The target is a DUF2225 domain-containing protein from Peribacillus simplex.

Target sequence: MNQSVGPAQNTIKGVISIEGIHSLYDKSMECLLCKQKSTTKKVRSRFVKVAKYDTDFHPIYADSTVNALYYNIFVCPHCGFSYSEDFSRYFPPTTMETIMEKVISQWVPHHFSKERTIKDAINTYKLASYCGALKKEKHIILAGICLRIAWLYRIRWMLPGYFFVFRKLMKNT

Starting minibinder sequence: DEEEEEFKRMLEEVLFYMAFARAKRNGNDSPEAFEETYREFIERMEELEREGKSPSEIAAIILMEF

Folding the sequences together gives this model.
Amino acid sequence: MNQSVGPAQNTIKGVISIEGIHSLYDKSMECLLCKQKSTTKKVRSRFVKVAKYDTDFHPIYADSTVNALYYNIFVCPHCGFSYSEDFSRYFPPTTMETIMEKVISQWVPHHFSKERTIKDAINTYKLASYCGALKKEKHIILAGICLRIAWLYRIRWMLPGYFFVFRKLMKNT
Amino acid sequence: DEEEEEFKRMLEEVLFYMAFARAKRNGNDSPEAFEETYREFIERMEELEREGKSPSEIAAIILMEF
């Protein structure tokens, strides 16, 4: 925030790496399942400006040095329960027991609290899809997770943005 | 119901991208390799449907297997 007094007051334009370090902040989180506290990285709001939307509403951010899509999923480092802000706080009957049996018992302590690679981001969405299915989350929420995985695969492998159109053409042949 | 059908359409889009991603990862992105991989994913989905899995369970299983 405060600029240090130095040889040139216009050094701000030449210190892009400092803003890159500040694009992420630590947010305190309380796990919806185990209630233990931890932190997760989030992108500061000034870095989430959308430059354009692809035809399937994939947001292309103006600042290509950071991608907010990477940080939508919180992964509890203690129990492994993984979710987005859209998840309900309500756990339908028997779902907590099922999640404890299938996720917590298999969880090897790990955290996604550092800067995420695209591989890390995809893995967090896979975990959230799994946890969401066990929790019986609404289909619209789980569809949003699936769509974001598709967007991340599009980015990771430099795939065409119009696969849906190509898929229909191939299906008809 | 309508919500399940919409979710299934979204799942098919993810499977479409996954087939292309697998082809790129394996170094064989010919149309034939893509179509065969996509068919394998669809067959897996149909197998899980016959086992009584919901669309969301199917998505989670296939995504974890890939």

All structures and binding outcomes here are a model's predictions, computed rather than measured.

## Variant 1: K24Y

The starting design is the first reference. In its helix 1, K24 rests against target L159, and K24Y replaces this flexible, charged side chain with an aromatic one. The variant ranks about level with the reference, so the mutation is not kept.

Y24 meets target Y162 instead, and the binder shifts. Its Y17 gains contact with target Y153 and F166 but loses L159 and a hydrogen bond to R154. The gains and losses may roughly cancel.

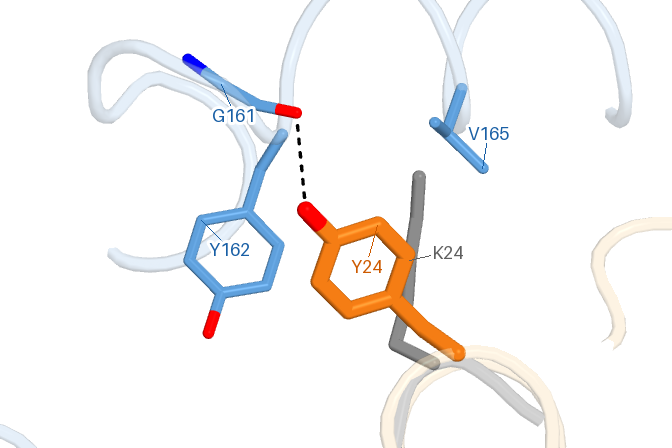
K24Y with the old binder laid onto the new pose, showing the old side chain in gray, the new one in orange, and target G161, Y162 and V165 in blue. Throughout, dashed lines are the polar contacts of just the one model drawn; the text counts only contacts that most of the models share.

## Variant 2: Y38F

Y38F removes the hydroxyl from a tyrosine in binder helix 2 that has no consistent contact with the target. This variant ranks lower, and the model cannot place it with confidence. The interface contacts do not explain the loss.

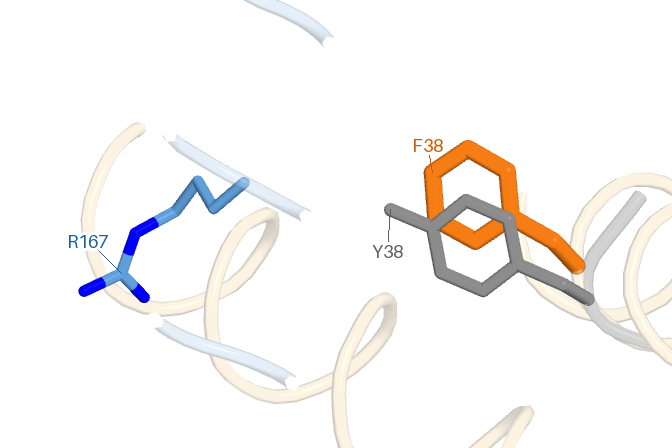
Y38F, shown with target R167.

## Variant 3: K24L

K24L puts a branched hydrocarbon in place of the binder lysine that lies against target L159. The variant is predicted to bind worse, and no reliable pose emerges. Pairing leucine with leucine looks reasonable, but the lysine's polar tip or longer reach may matter here.

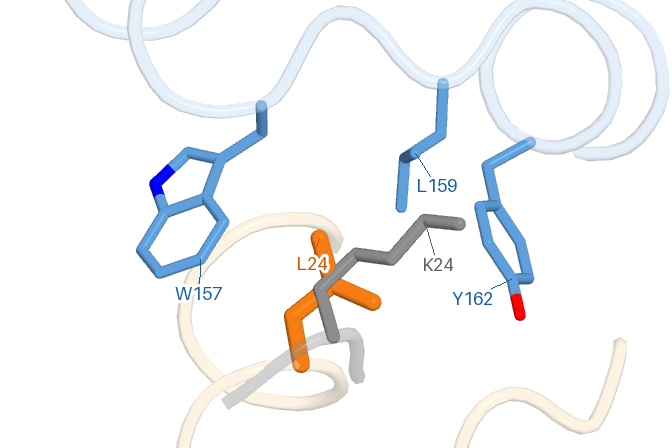
K24L beside target W157, L159 and Y162.

## Variant 4: L63E

In binder helix 3, L63 packs against target I149 and makes a backbone hydrogen bond to target K126. L63E makes its side chain acidic. The result ranks below the reference, with an uncertain pose. Glutamate could in principle pair with the target lysine, but it is probably a poor partner for the nonpolar isoleucine.

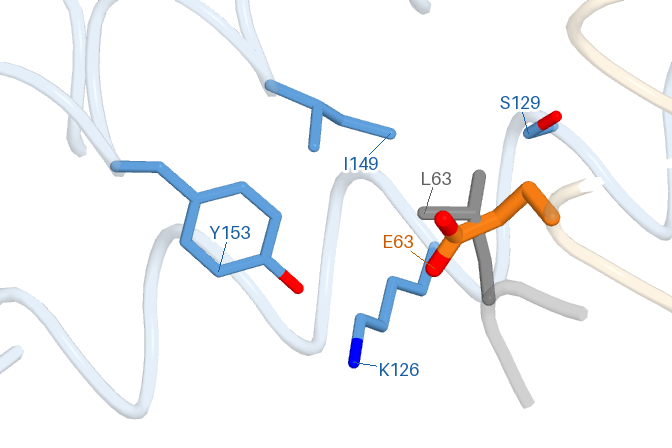
L63E among target K126, S129, I149 and Y153.

## Variant 5: E13K

Binder E13, in helix 1, sits near another negative charge, target D56. E13K reverses the charge on the binder's side. Predicted binding is essentially unchanged, and E13 stays.

K13 only grazes target D56 and A150, while binder Y17 and F20 pick up target M158. Removing an apparent repulsion brings no clear benefit, perhaps because it is weak to begin with and no firm salt bridge replaces it.

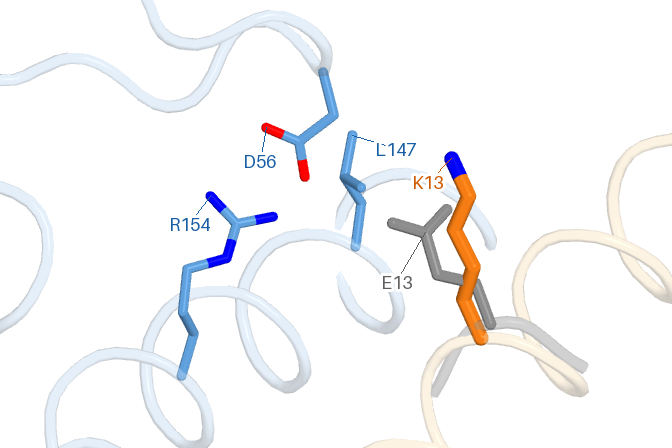
E13K with target D56, L147 and R154.

## Variant 6: A59T

A59, in binder helix 3, lightly brushes target S129 and C146. A59T introduces a larger, branched side chain with a hydroxyl. The variant ranks lower and has no dependable pose. Threonine is less comfortable in a helix than alanine, and it may also crowd this spot.

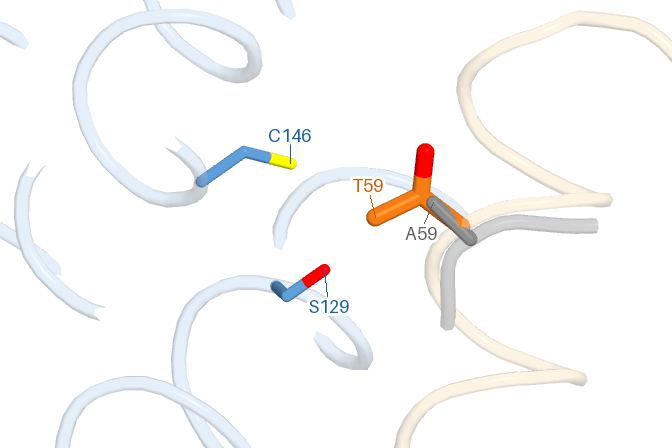
A59T near target S129 and C146.

## Variant 7: F20K

The ring of F20, in binder helix 1, lies against target L159 and F163. F20K exchanges it for a long, positively charged chain. The ranking hardly moves, so the reference stands.

The binder settles into a shifted pose, with K20 against target W157. Binder E13 gains a salt bridge to target R154, while binder R25 loses its contact with W157. This rearrangement may compensate for the missing ring, a reminder that similar rankings can hide different interfaces.

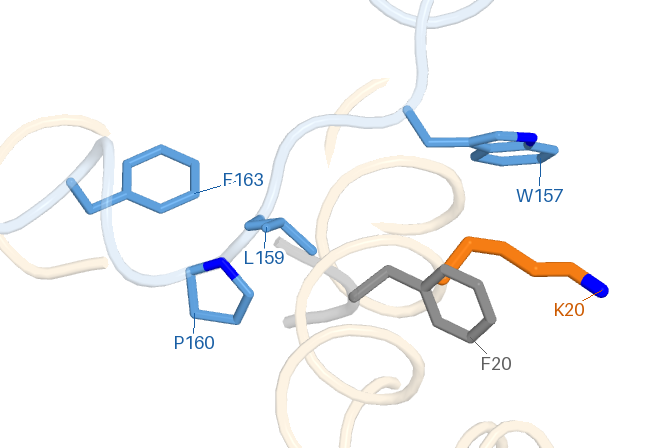
F20K with target W157, L159, P160 and F163.

## Variant 8: A60D

A60D places a carboxylate in binder helix 3, where the alanine's methyl group meets target Y130. Predicted binding is far worse, and the model finds no convincing placement. A likely reason is that aspartate brings extra bulk and charge against an aromatic ring, where it would have to give up favorable contact with water.

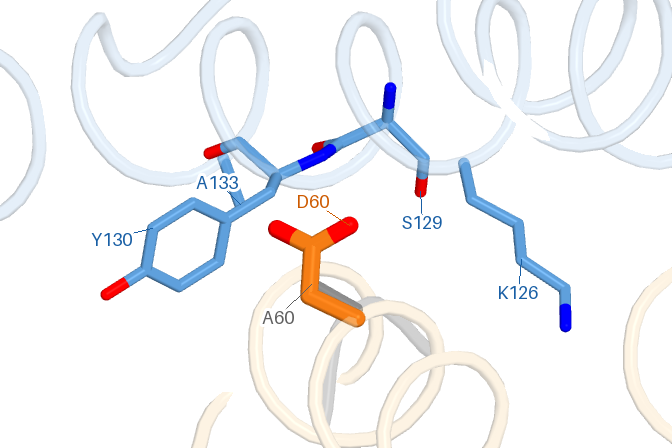
A60D laid onto the reference pose, with target K126, S129, Y130 and A133.

## Variant 9: F66H

The binder's last residue, F66, lies in a loop and makes only glancing contact with target K126 and Y153. F66H gives it a smaller, more polar ring. The two designs rank about equally, and F66 is retained. H66 just reaches target K126, which suggests that neither ring contributes much to the interface.

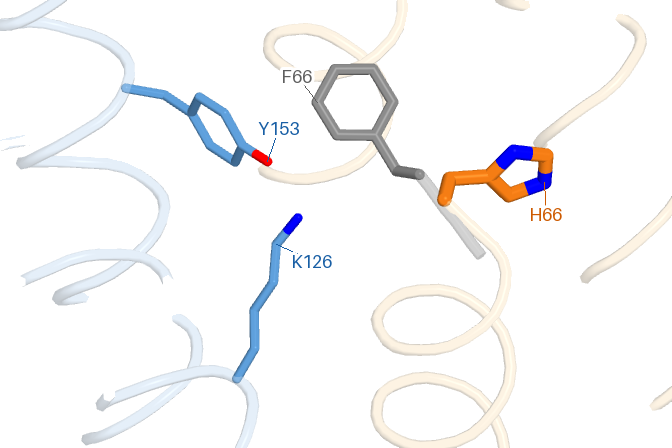
F66H near target K126 and Y153.

## Variant 10: F20W

F20W enlarges the binder ring that contacts target L159 and F163. The variant ranks higher and becomes the new reference.

W20 keeps target L159 and touches Y162 in place of F163. The broader indole may cover this nonpolar patch better, enough to outweigh the loss of the hydrogen bond from binder Y17 to target R154. Since lysine is tolerated here too, the position seems to reward tryptophan without strictly requiring a ring.

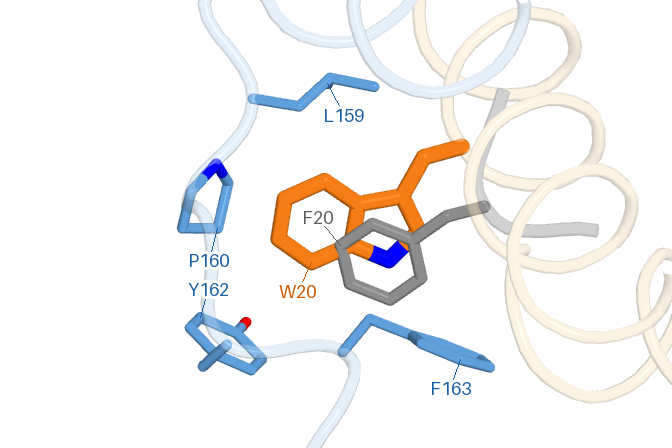
F20W beside target L159, P160, Y162 and F163.

## Variant 11: K24L with W20

In the reference that now carries F20W, binder K24 leans on target W157. K24L is tried again in this setting, and it is predicted to bind worse. L24 contacts target L159 instead of W157. Losing the tryptophan contact could contribute, as could losing the lysine's amino group, and this variant cannot separate the two.

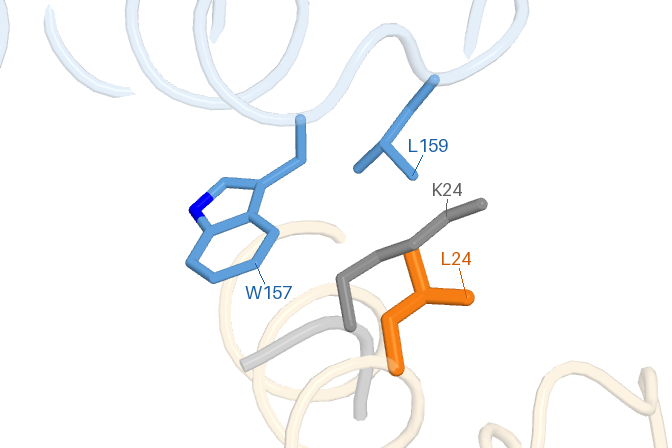
K24L with target W157 and L159.

## Variant 12: V14N

V14, in the middle of binder helix 1, sits against target C146 and A150. V14N substitutes a polar amide of broadly similar size. The variant ranks far lower, with no trustworthy pose. Asparagine needs hydrogen-bond partners, and this largely nonpolar stretch of target helix probably offers too few.

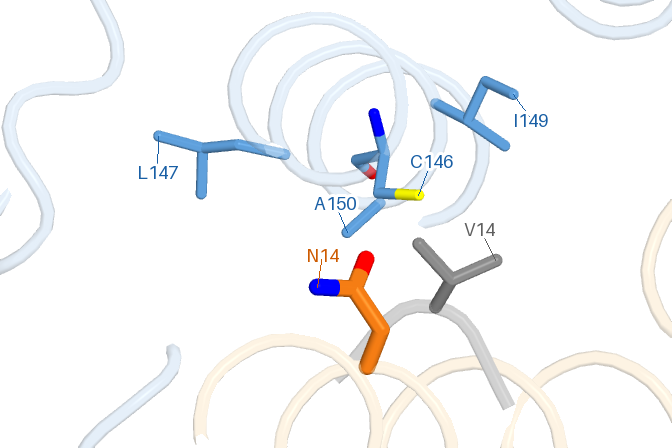
V14N facing target C146, L147, I149 and A150.

## Variant 13: A59P

A59P puts proline into binder helix 3, at the alanine that skims target S129 and C146. The design is predicted to bind far worse and cannot be placed reliably. Proline lacks the backbone NH needed for helical hydrogen bonding, so it may distort the helix. Together with A59T, this suggests that a residue with little target contact can still matter through the shape it supports.

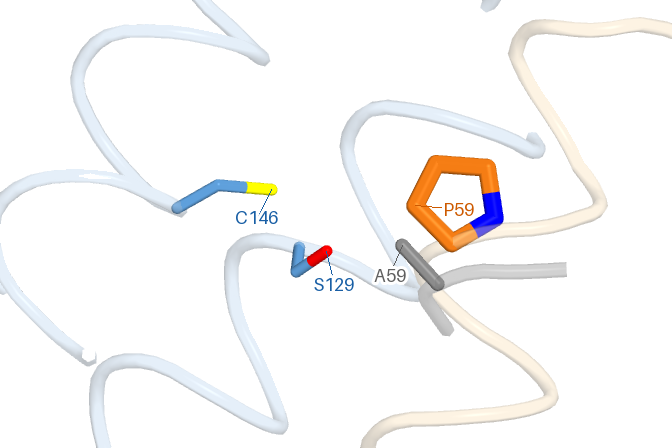
A59P near target S129 and C146.

## Variant 14: K24M

K24M replaces the binder lysine lying against target W157 with a similarly long, flexible but uncharged side chain. It ranks lower than the reference.

M24 still touches target W157, and binder E13 gains a contact with target F164, so keeping the tryptophan contact is not enough. Leucine and methionine both lose ground here, whereas tyrosine holds level in the starting design. A polar end capable of hydrogen bonding may be what lysine and tyrosine usefully share.

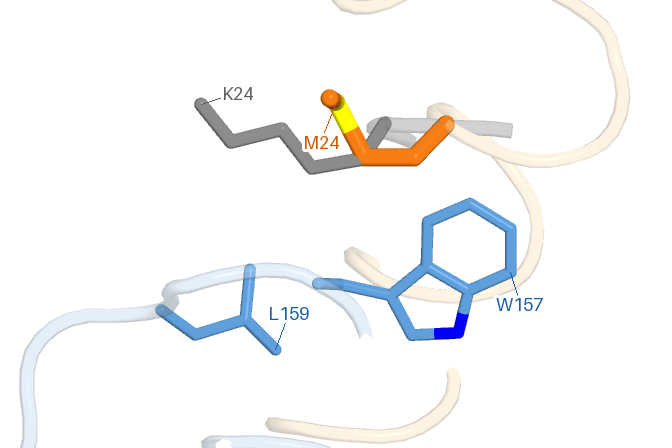
K24M beside target W157 and L159.

## Variant 15: V14A

V14A trims the binder valine facing target C146 and A150 to a single methyl group. This variant ranks far higher, and the reference now carries V14A/F20W.

A14 contacts target I149, and changes appear along the whole of helix 1. Binder E3 reaches target I140, and binder L11 meets target C146. Binder K24 trades its packing against target W157 for a hydrogen bond to that residue's backbone, while binder F66 loses a contact with target Y153. Alanine favors helices, and its small size may let this one seat more snugly. Unlike asparagine, it also keeps the contact nonpolar.

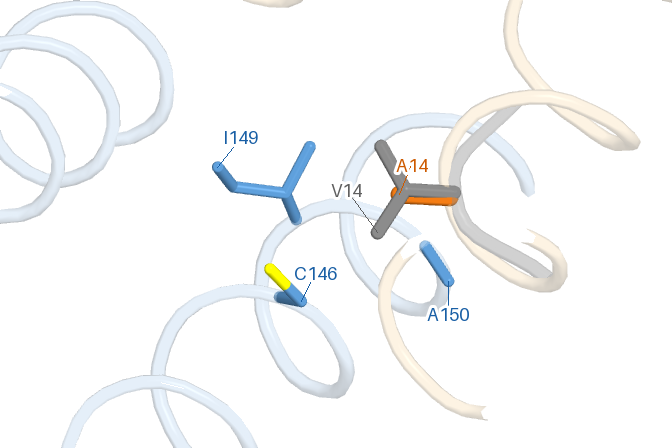
V14A facing target C146, I149 and A150.

## Variant 16: F7L

Near the start of binder helix 1, F7 spans target H139, L142, A143 and C146. F7L swaps the ring for a smaller aliphatic group. The variant is predicted to bind better, making F7L/V14A/F20W the reference.

L7 retains target H139, L142 and A143 but no longer reaches C146. Nearby, binder E3 gains target H139 and binder E6 gains target I140, although binder E13 loses target A150. Less bulk plausibly lets this end of the helix lie closer to the target.

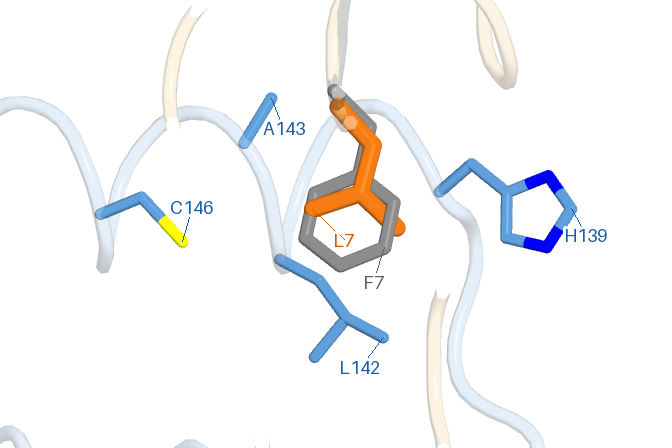
F7L among target H139, L142, A143 and C146.

## Variant 17: L7G

L7G removes the binder side chain that contacts target H139, L142 and A143. The design falls far below the reference, and its pose is uncertain. Glycine leaves nothing to fill the site and tends to loosen helices, so the benefit of shrinking this residue apparently has a limit.

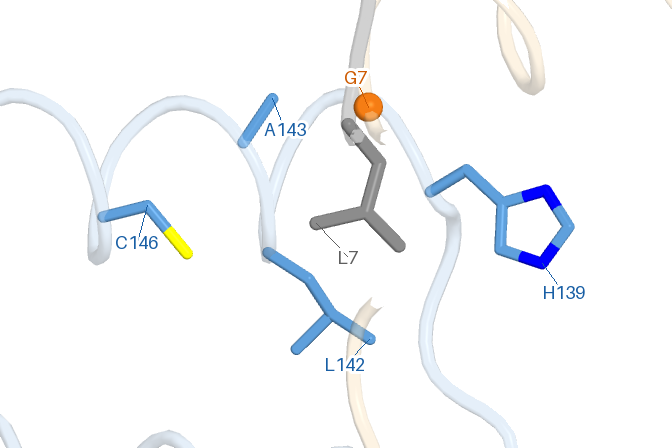
L7G laid onto the reference pose, with target H139, L142, A143 and C146.

## Variant 18: L11Y

L11, one turn along binder helix 1 from L7, rests on target C146. L11Y introduces a large ring with a hydroxyl. Predicted binding is much worse, and the model does not settle on a placement. If the helices fit closely here, tyrosine may simply be too bulky.

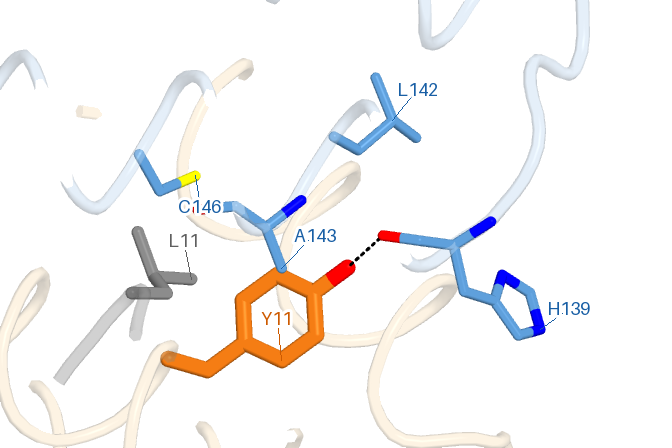
L11Y with target H139, L142, A143 and C146.

## Variant 19: L11D

L11D replaces the same binder leucine, against target C146, with a short acidic residue. The variant ranks far lower and yields no reliable pose. Excess size is an unlikely cause this time, whereas burying a charge and weakening the helix are both plausible. Taken with L11Y, the result points to a need for a nonpolar side chain of moderate size.

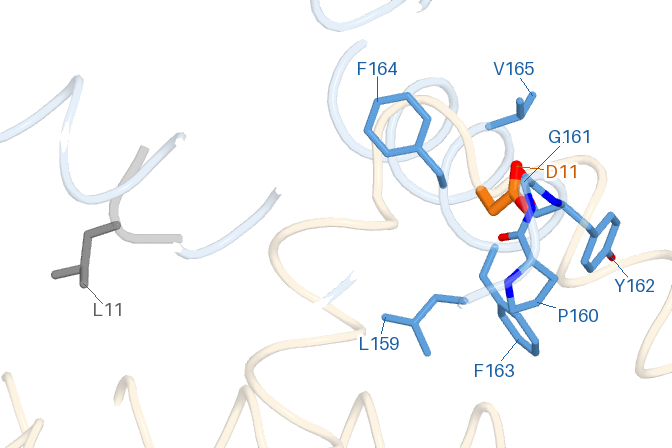
L11D laid onto the reference pose, with target residues L159 through V165.

## The best design and what the target wants

The best design carries F7L/V14A/F20W. It ranks far higher than the starting design, and its interface is predicted with confidence.

Final sequence: DEEEEELKRMLEEALFYMAWARAKRNGNDSPEAFEETYREFIERMEELEREGKSPSEIAAIILMEF

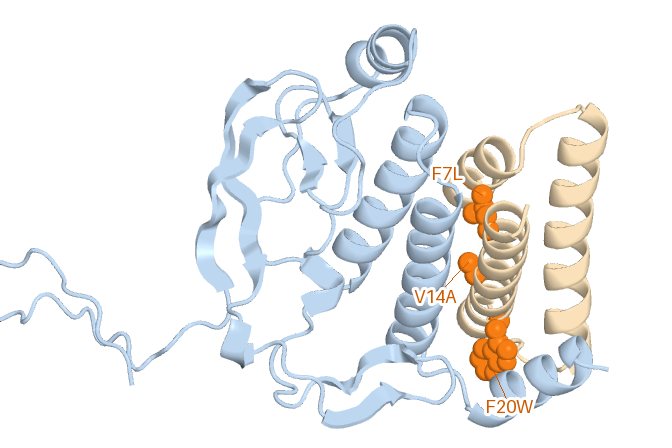
The whole final complex, with the target in pale blue, the binder in pale orange and the side chains of F7L/V14A/F20W as orange spheres.

The predictions favor a binder whose helix 1 lays a closely fitting nonpolar face along the target helix running from H139 to W157. Size matters at each position. At binder position 7, leucine suits target H139, L142 and A143 better than phenylalanine or glycine. Position 11 favors leucine against target C146, and position 14 favors a small alanine. Binder M10, Y17, M18 and A21 extend this face, though no mutation tests them.

Farther along the binder helix there appears to be room for bulk. Tryptophan is the best residue tried at position 20, where it finally lies against target L159 and P160. Position 24 seems to prefer a polar tip, with lysine modelled as hydrogen bonding to the backbone of target W157. In binder helix 3, the predictions favor keeping alanine at 59, alanine at 60 against target Y130, and leucine at 63 against target I149.

The changes to avoid in the binder are acidic residues at 11, 60 and 63, asparagine at 14, tyrosine at 11, and leucine or methionine at 24. The predictions also disfavor poorer helix formers, such as glycine at 7 and threonine or proline at 59, and the removal of the Y38 hydroxyl, even though that residue makes no steady contact with the target.